# Computed effects of mutations in a nanobody against the regulatory protein MgsR

The target was the regulatory protein MgsR.

Target sequence: MSYIFLQYPKCSTCKKAQNWLNWNKVSYESRHIVDETPSIDELTTWIEKSGLPVEKFFNSNGIVYKNMGLKDKLPEMSKEEKIDLLSTNGMLIKRPIFVSDNLVLIGFKEADWKKILEL

Starting nanobody sequence: QVQLQESGGGLVQAGGSLRLSCAASAAISSINAMGWYRQAPGKERAAAAAAVGKYSFLAADSVKGRFTISRDNAKNTVYLQMNSLKPEDTAVYYCAAGIRTGGGLAYWGQGTQVTVSS

Folding the sequences together gives this model.
Amino acid sequence: MSYIFLQYPKCSTCKKAQNWLNWNKVSYESRHIVDETPSIDELTTWIEKSGLPVEKFFNSNGIVYKNMGLKDKLPEMSKEEKIDLLSTNGMLIKRPIFVSDNLVLIGFKEADWKKILEL
Amino acid sequence: QVQLQESGGGLVQAGGSLRLSCAASAAISSINAMGWYRQAPGKERAAAAAAVGKYSFLAADSVKGRFTISRDNAKNTVYLQMNSLKPEDTAVYYCAAGIRTGGGLAYWGQGTQVTVSS
Repeated sequence: MSYIFLQYPKCSTCKKAQNWLNWNKVSYESRHIVDETPSIDELTTWIEKSGLPVEKFFNSNGIVYKNMGLKDKLPEMSKEEKIDLLSTNGMLIKRPIFVSDNLVLIGFKEADWKKILEL
Repeated sequence: QVQLQESGGGLVQAGGSLRLSCAASAAISSINAMGWYRQAPGKERAAAAAAVGKYSFLAADSVKGRFTISRDNAKNTVYLQMNSLKPEDTAVYYCAAGIRTGGGLAYWGQGTQVTVSS
């Protein structure tokens, strides 16, 4: 089972998640969400697997989200257009993301991660 | 396959304007996402502008009111109009495109240098 941990180095939530994963001895490959921004195909797959609305994948507290005026603009856009937009800028994407072939975790919530990883 | 070629970079005085062009080998209307990115010396590459469907976005407050992304479907070309240029806009500018079946921004241009002198 190969896990990928998508994170942004300056994000305090990402740092918490990484420390928690390491403390629990979970093996993963780290991926920089900006330098290696998820593709349209990756995002489509992860959003489908997650069962979450696409809006949950947006970093709504982030400066890029605010600069683009997305609070007012996203309701006008289709699901496909939202996914396309996420792929253009990794700073738009909610982080951390923890993924494998059979799971997608978005945003660090320790109780959820503990339950799904059976820790 | 989509091939992208940037042009229009160069040296310009502060306050001046440049128009960057990104010519695509496929019809622009069939490309799902387009973006302009820039990388200043010693900095990470950052998004400057994005076009998705009929929507255009500017990623940074520092370029609002100065930069405009547009396209000409007849010429298969995307433009970045840059007005009121500042020395901090000095960077290599890249065009990139995403197609739903091609993974991410799978198609990148070679980059064009923009240098803004004070």

Residues are numbered sequentially along each chain. All structures and binding outcomes below were computed, the latter estimated from predicted interfaces, and none has been measured.

## 1. Tyr55Phe

Tyr55Phe in CDR2 vs. the best design so far, here the starting nanobody: predicted to be equivalent. Tyr55 had packed against target residues Lys73, Glu76, Met77 and Glu81, and its side chain had hydrogen-bonded to the backbone of Glu76. Phe55 kept the packing on Glu76, Met77 and Glu81 but lost the hydrogen bond and the contact with Lys73. The retained aromatic ring probably supplied most of what this position offered. The starting design was kept.

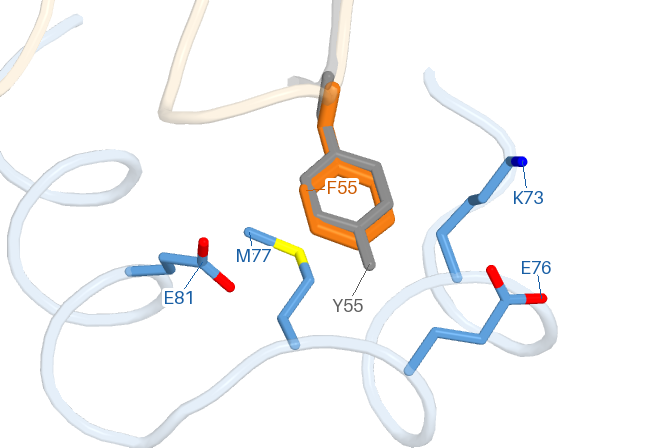
Close-up of Tyr55Phe, with the old side chain in gray, the new one in orange and target residues Lys73, Glu76, Met77 and Glu81 in blue. Only one of the repeated predictions is pictured each time, with dashes for its possible hydrogen bonds; some don't hold up in repeat predictions, and the text doesn't count them.

## 2. Arg100Gly and Leu105Tyr

This variant carried two CDR3 mutations, Arg100Gly and Leu105Tyr. It is thought to leave the binder far less able to bind the target. In the best design so far, Arg100 packed on target Ile40 and Glu80 and formed a salt bridge with target Asp84, while Leu105 packed on target Thr88. The variant's predicted placement was too uncertain for its new contacts to be read. Glycine has no side chain with which to replace arginine's charge, a likely part of the loss, but the two mutations were not separated. The starting design was kept.

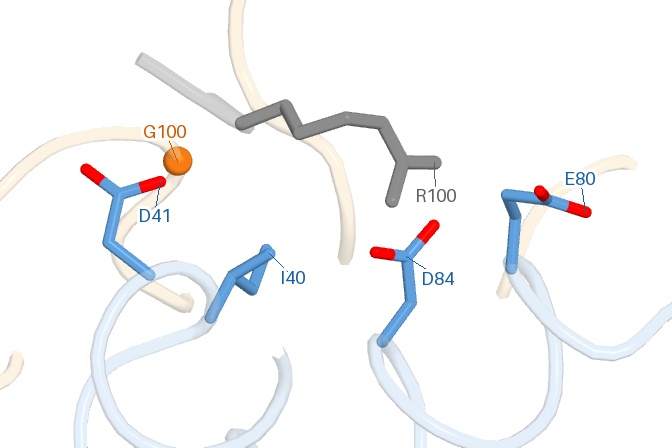
Close-up of Arg100Gly, with target residues Ile40, Asp41, Glu80 and Asp84.

## 3. Leu58Tyr and Ala59Thr

Here's the takeaway for Leu58Tyr combined with Ala59Thr, neighbors in CDR2: predicted binding deteriorates greatly. Leu58 had made only slight contact with target Asn67 and Met68, whereas the backbone of Ala59 had hydrogen-bonded to target Asn67. No dependable arrangement was predicted for the variant, so the fate of these contacts is unknown. Both new side chains are bulkier and more polar, which may have suited this edge of the interface poorly, though neither can be singled out. The starting design was kept.

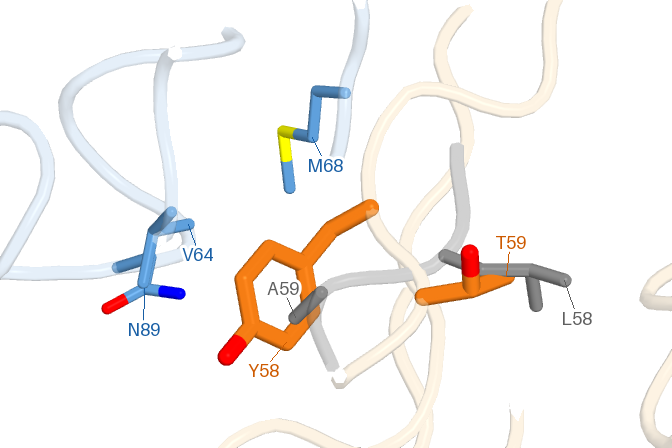
Close-up of Leu58Tyr and Ala59Thr, with the variant laid onto the earlier design's pose and target residues Val64, Met68 and Asn89 drawn.

## 4. Ala106Arg

For the binder carrying Ala106Arg in CDR3, the modelled association with the target is favored over the best design so far. Ala106 had made no steady contact with the target. Arg106 packed on target Thr88, and its side chain hydrogen-bonded to the backbone of target Ser87. The longer, polar side chain probably helped by reaching a surface that alanine could not. With no other mutation present, the gain belonged to this one. The variant became the best design so far, and Arg106 was carried forward.

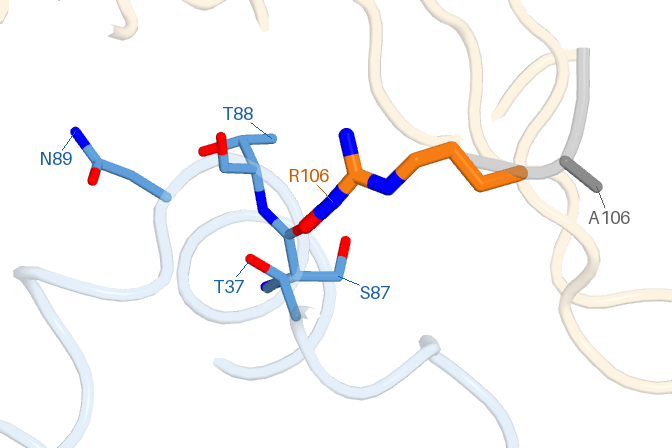
Close-up of Ala106Arg, with target residues Thr37, Ser87, Thr88 and Asn89.

## 5. Lys54Gly and Arg106Ala

Lys54Gly in CDR2 with Arg106Ala in CDR3 vs. the best design so far: predicted to be weaker. Position 54 made no steady target contact either before or after. Ala106 gave up both the packing on target Thr88 and the hydrogen bond to the backbone of target Ser87. Binder Asn32 gained packing on target Ile40, which evidently did not compensate. The lost arginine contacts are the likelier explanation, in keeping with the previous variant, although Lys54Gly was not tested alone. Arg106 and Lys54 were kept.

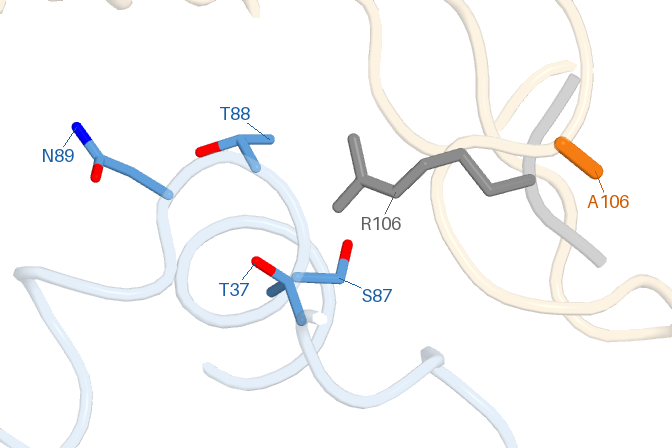
Close-up of Arg106Ala, with target residues Thr37, Ser87, Thr88 and Asn89.

## 6. Ala33Val and Gly103Arg

This variant joined Ala33Val in CDR1 to Gly103Arg in CDR3. It is thought to leave the binder far less able to bind the target. Val33 still packed on target Asp84, as Ala33 had. Gly103 had lightly touched target Ser39 and Asp41, and Arg103 lightly touched Ser39 only. The binder also shifted on the target: Val52 lost packing on Asp84, Arg100 lost packing on Ile40, and Arg106 lost its hydrogen bond to the backbone of Ser87. Added bulk may have driven the shift, but which mutation was responsible is unresolved. The best design so far was unchanged.

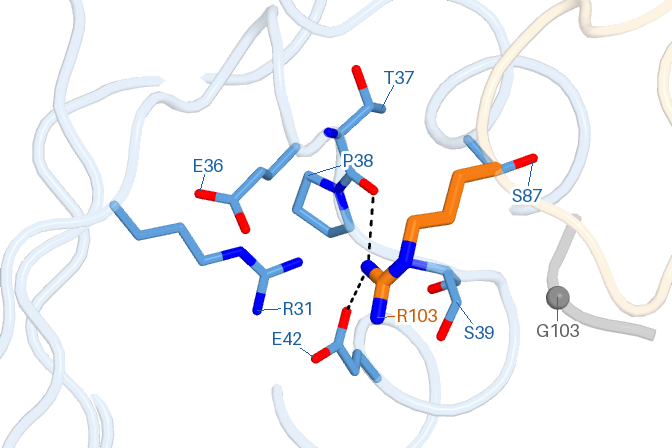
Close-up of Gly103Arg, with the old binder laid onto the new pose and target residues Arg31, Glu36, Thr37, Pro38, Ser39, Glu42 and Ser87 drawn.

## 7. Met34Trp and Val52Gly

Here's the takeaway for Met34Trp in CDR1 combined with Val52Gly in CDR2: predicted binding deteriorates greatly. Residue 34 made only marginal contact with target Thr88 in either form. Val52 had packed on target Glu81, Asp84 and Leu85, while Gly52 retained only faint contact with Asp84 and Leu85. In the framework, Tyr37 gained a hydrogen bond to the backbone of target Asn89, and Glu44 gained a hydrogen bond to target Tyr8 and a salt bridge with target Lys10. Losing valine's nonpolar side chain plausibly outweighed these gains, but the pair leaves the cause open. Neither mutation was kept.

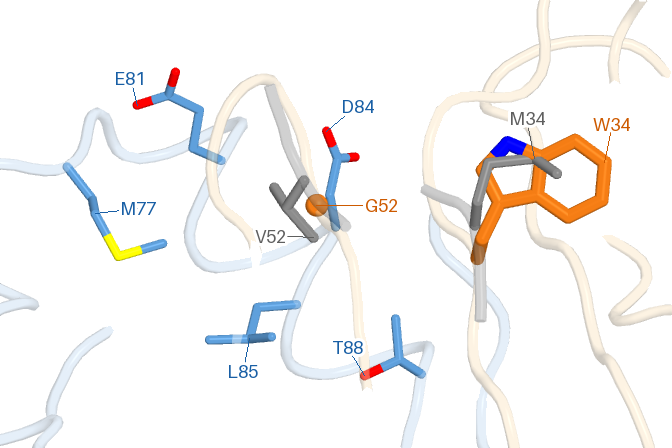
Close-up of Met34Trp and Val52Gly, with target residues Met77, Glu81, Asp84, Leu85 and Thr88.

## 8. Tyr55Trp and Thr101Gly

For the binder carrying Tyr55Trp in CDR2 and Thr101Gly in CDR3, the modelled association with the target is favored over the best design so far. Trp55 kept the packing on target Lys73, Glu76, Met77 and Glu81, and exchanged the hydrogen bond to the backbone of Glu76 for one to Glu81. Thr101 had made no steady target contact, whereas the backbones of Gly101 and neighboring Gly102 now hydrogen-bonded to target Asp41. Val52 lost its packing on Glu81. The larger aromatic ring and the new backbone bonds may both have helped, but their shares are unknown. Both mutations were carried forward.

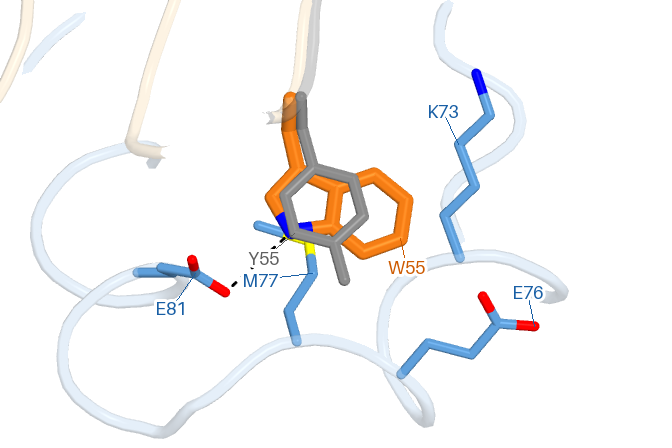
Close-up of Tyr55Trp, with target residues Lys73, Glu76, Met77 and Glu81.

## 9. Ile99Tyr and Arg106Gln

Ile99Tyr with Arg106Gln, both in CDR3, vs. the best design so far: predicted to be weaker. Residue 99 made only slight contact with target Ile40 and Asp41 before and after. Arg106 had hydrogen-bonded through its side chain to the backbones of target Ser87 and Thr88, and Gln106 kept only the bond to Ser87. Glutamine is shorter than arginine and uncharged, which may explain the reduced contact, but a contribution from Tyr99 cannot be excluded. Ile99 and Arg106 were kept.

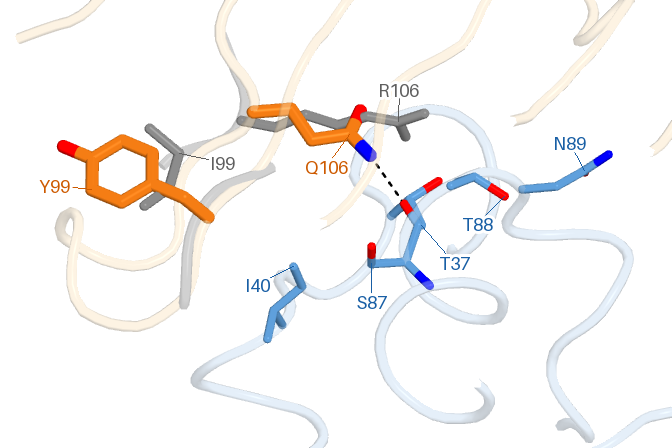
Close-up of Ile99Tyr and Arg106Gln, with target residues Thr37, Ile40, Ser87, Thr88 and Asn89.

## 10. Phe57Tyr and Gly98Ala

This variant paired Phe57Tyr in CDR2 with Gly98Ala in CDR3. It is thought to leave the binder less able to bind the target. Phe57 had packed on target Met68, Leu70, Lys73, Met77 and Leu85; Tyr57 lost Lys73 and Met77. Residue 98 stayed marginal, touching target Ile40 before and Ile40 and Ser87 after. Asn32 gained packing on Asp84 and Val52 on Glu81, while Ala33 lost Asp84. Tyrosine's polar hydroxyl probably fitted this largely nonpolar patch less well, though Gly98Ala may have contributed. The best design so far was unchanged.

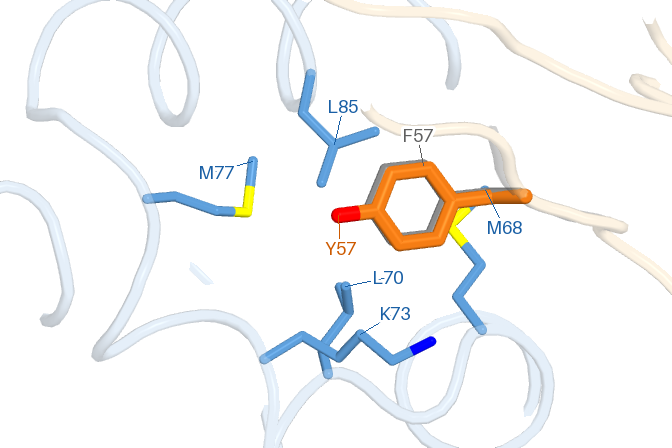
Close-up of Phe57Tyr, with target residues Met68, Leu70, Lys73, Met77 and Leu85.

## 11. Arg100His and Gly104Ile

Here's the takeaway for Arg100His combined with Gly104Ile, both in CDR3: predicted binding deteriorates. Arg100 had packed on target Ile40 and Glu80, hydrogen-bonded to the backbone of Glu80, and formed salt bridges with Glu80 and Asp84. His100 kept the packing and made a hydrogen bond to Asp84, but lost the salt bridges. Residue 104 went from slight contact with target Ser39 and Asp41 to slight contact with Ser39 alone, and Val52 gained packing on Glu81. Histidine's weaker positive charge is a plausible reason, with Gly104Ile a possible contributor. Arg100 and Gly104 were kept.

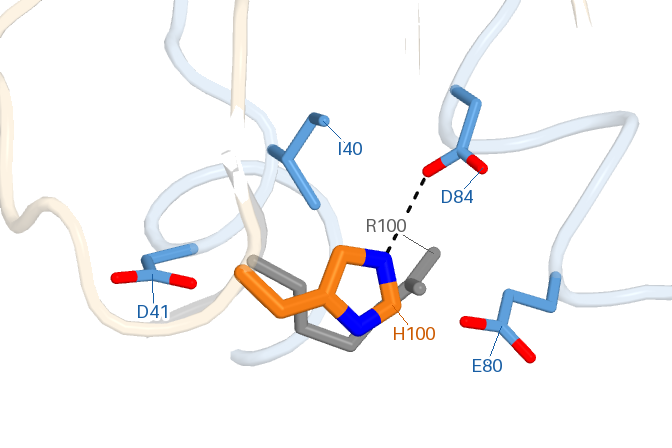
Close-up of Arg100His, with target residues Ile40, Asp41, Glu80 and Asp84.

## 12. Met34Trp and Leu58Ile

For the binder carrying Met34Trp in CDR1 and Leu58Ile in CDR2, the modelled association with the target is favored over the best design so far. The contacts do not explain why. Residue 34 touched target Thr88 only marginally in both forms, and residue 58 was equally marginal against target Asn67 and Met68. Leucine and isoleucine are similar in size and polarity, and the pair does not show which mutation mattered. Trp34 had also been present in the much weaker variant with Gly52, so its effect may depend on its partners. Both mutations were carried forward.

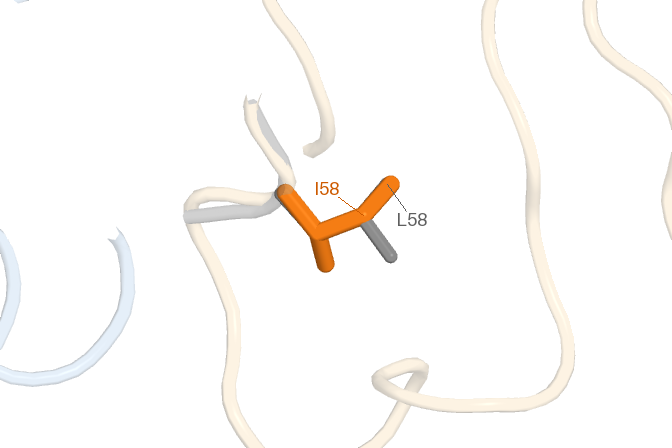
Close-up of Leu58Ile, with no target residue close enough to be drawn.

## 13. Gly53Pro and Ile99Leu

Gly53Pro in CDR2 with Ile99Leu in CDR3 vs. the best design so far: predicted to be much weaker. Gly53 had lightly touched target Glu81, and Ile99 had lightly touched target Ile40 and Asp41. The variant's placement could not be predicted reliably, so its contacts offer no explanation. Proline is far more rigid than glycine and may have disturbed the CDR2 loop, whereas Ile99Leu is a modest change. Even so, the mutations were not tested separately. Gly53 and Ile99 were kept.

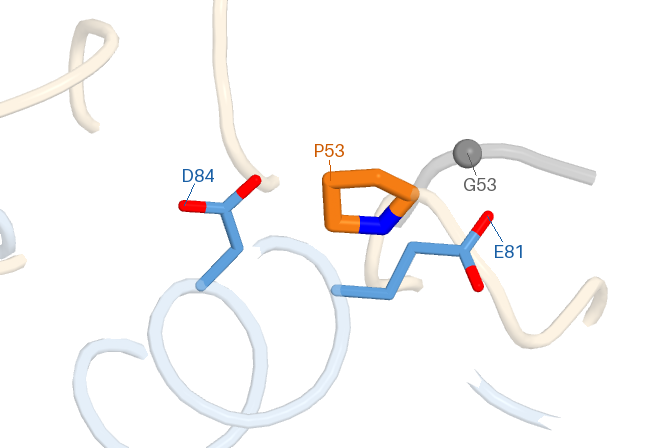
Close-up of Gly53Pro, with the variant laid onto the earlier design's pose and target residues Glu81 and Asp84 drawn.

## 14. Arg100Tyr and Gly101Ser

This variant changed two adjacent CDR3 residues, Arg100Tyr and Gly101Ser. It is thought to leave the binder far less able to bind the target. Tyr100 kept packing on target Ile40 and gained a backbone-to-backbone hydrogen bond with Asp41, but lost arginine's contacts with Glu80 and its salt bridges with Glu80 and Asp84. The backbone hydrogen bond of residue 101 moved from Asp41 to Ser39, and that of Gly102 to Asp41 disappeared. Asn32 gained packing on Ile40. Loss of positive charge beside two acidic residues probably contributed, alongside the altered backbone contacts. The best design so far was unchanged.

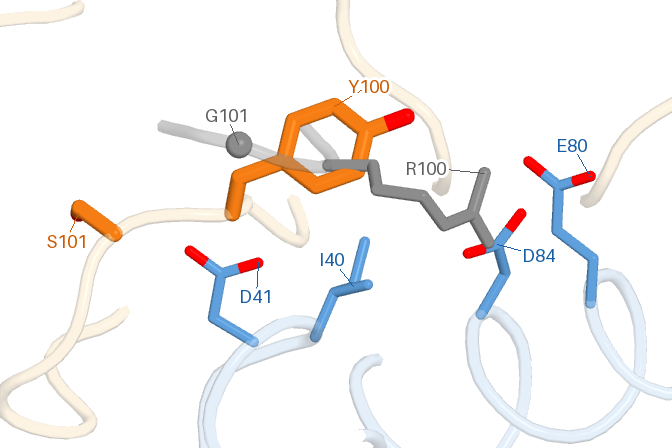
Close-up of Arg100Tyr and Gly101Ser, with target residues Ile40, Asp41, Glu80 and Asp84.

## 15. Ala33Tyr

Here's the takeaway for Ala33Tyr in CDR1: predicted binding deteriorates greatly. Ala33 had packed on target Asp84, whereas Tyr33 packed on Leu85 and Thr88, and the whole binder shifted. Tyr37 lost its hydrogen bond to the backbone of Thr88, Ala50 its packing on Thr88, and Val52 its packing on Asp84. Asn32 gained packing and a hydrogen bond with Asp84, and Ala47 gained packing on Met68. The much larger side chain probably could not be accommodated without displacing its neighbors. Ala33 was kept.

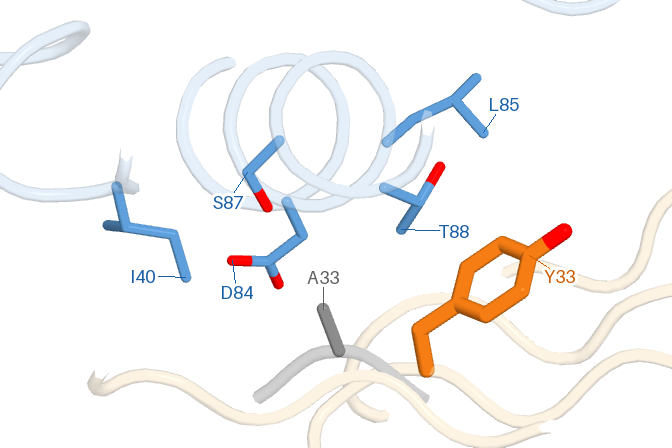
Close-up of Ala33Tyr, with target residues Ile40, Asp84, Leu85, Ser87 and Thr88.

## 16. Phe57Trp

For the binder carrying Phe57Trp in CDR2, the modelled association with the target is disfavored relative to the best design so far. Trp57 kept the packing on target Met68, Leu70, Met77 and Leu85 and gained a hydrogen bond to the backbone of Met68, but lost Lys73. Nearby, Trp55 lost packing on Glu81, and the backbone of Ala59 lost its hydrogen bond to Asn67, while Ala47 gained packing on Asn89. The larger ring system may have disturbed these neighboring contacts. Phe57 was kept.

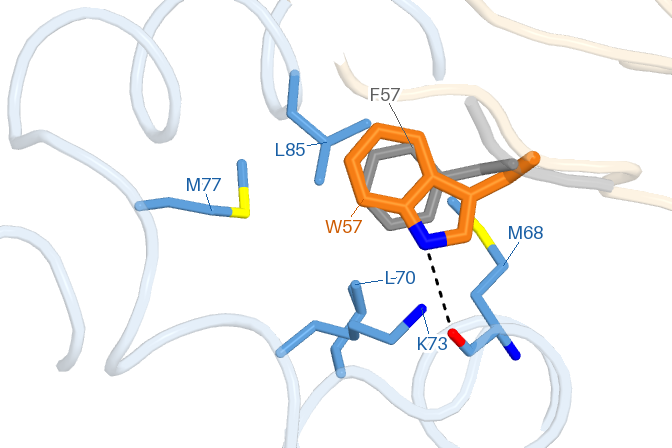
Close-up of Phe57Trp, with target residues Met68, Leu70, Lys73, Met77 and Leu85.

## 17. Ala33Val and Trp55His

Ala33Val in CDR1 with Trp55His in CDR2 vs. the best design so far: predicted to be much weaker. Val33 packed on target Asp84 and also Thr88. His55 lost all of tryptophan's packing on Lys73, Glu76, Met77 and Glu81, keeping only a backbone hydrogen bond to Glu81. The binder shifted, and Tyr37, Ala50 and Val52 lost their contacts with Thr88, Thr88 and Asp84, respectively. Asn32 gained packing on Ile40 and Asp84, and Ala47 on Met68. Histidine's smaller, more polar ring is a plausible cause, but Val33 may have shared in it. Neither mutation was kept.

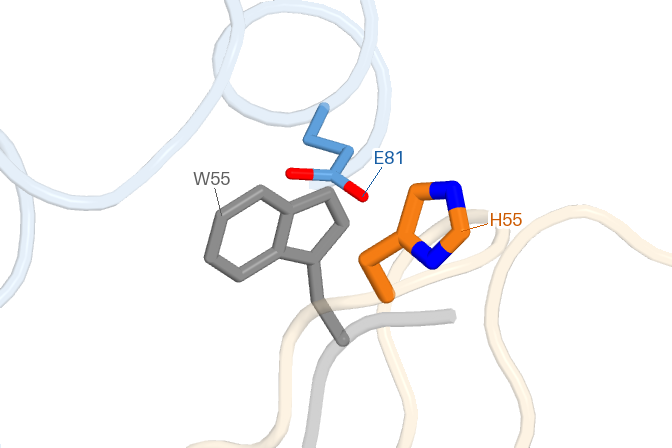
Close-up of Trp55His, with the old binder laid onto the new pose and target residue Glu81 drawn.

## Overall best design

The overall best design was the variant that introduced Met34Trp and Leu58Ile, which also carried Ala106Arg, Tyr55Trp and Thr101Gly. It was predicted to bind far better than the starting nanobody.

Final nanobody sequence: QVQLQESGGGLVQAGGSLRLSCAASAAISSINAWGWYRQAPGKERAAAAAAVGKWSFIAADSVKGRFTISRDNAKNTVYLQMNSLKPEDTAVYYCAAGIRGGGGLRYWGQGTQVTVSS

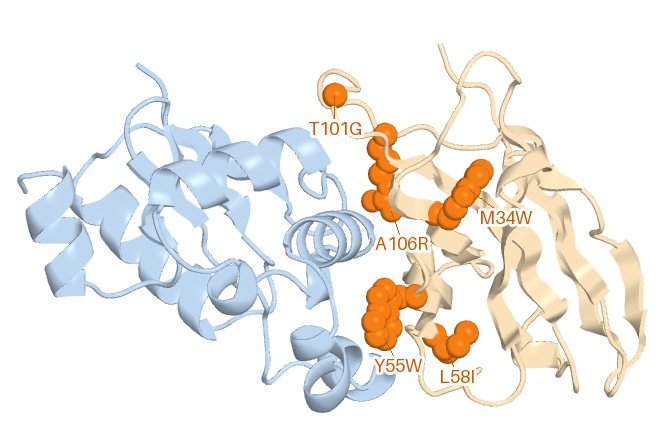
The whole final complex, with the target in pale blue, the binder in pale orange and the side chains that differ from the start as orange spheres.

## What this target wants from a binder

The predictions favor a CDR2 with aromatic side chains at positions 55 and 57. At 55, tryptophan belonged to an improved pair, phenylalanine matched tyrosine, and histidine appeared in a much weaker pair. At 57, phenylalanine suited the patch formed by target Met68, Leu70, Lys73, Met77 and Leu85. Tryptophan there was worse on its own, and tyrosine was worse alongside Gly98Ala.

In CDR3, they favor arginine at 100, facing target Glu80 and Asp84. Glycine, histidine and tyrosine all accompanied losses, though always with a second mutation. Arginine at 106 has firmer support: it improved predicted binding alone, and both variants that replaced it were weaker. Glycine at 101 is favored more tentatively, for its backbone hydrogen bond to target Asp41.

Small residues appear to matter where the binder sits close to the target. Tyrosine at 33 was strongly disfavored by itself, and valine there appeared only in much weaker pairs. Replacing Val52 with glycine, Gly53 with proline, or Leu58 and Ala59 with tyrosine and threonine is also best avoided, although each result came from a combination. The benefit of Trp34 with Ile58 remains unexplained by contacts and is best treated as a property of the pair.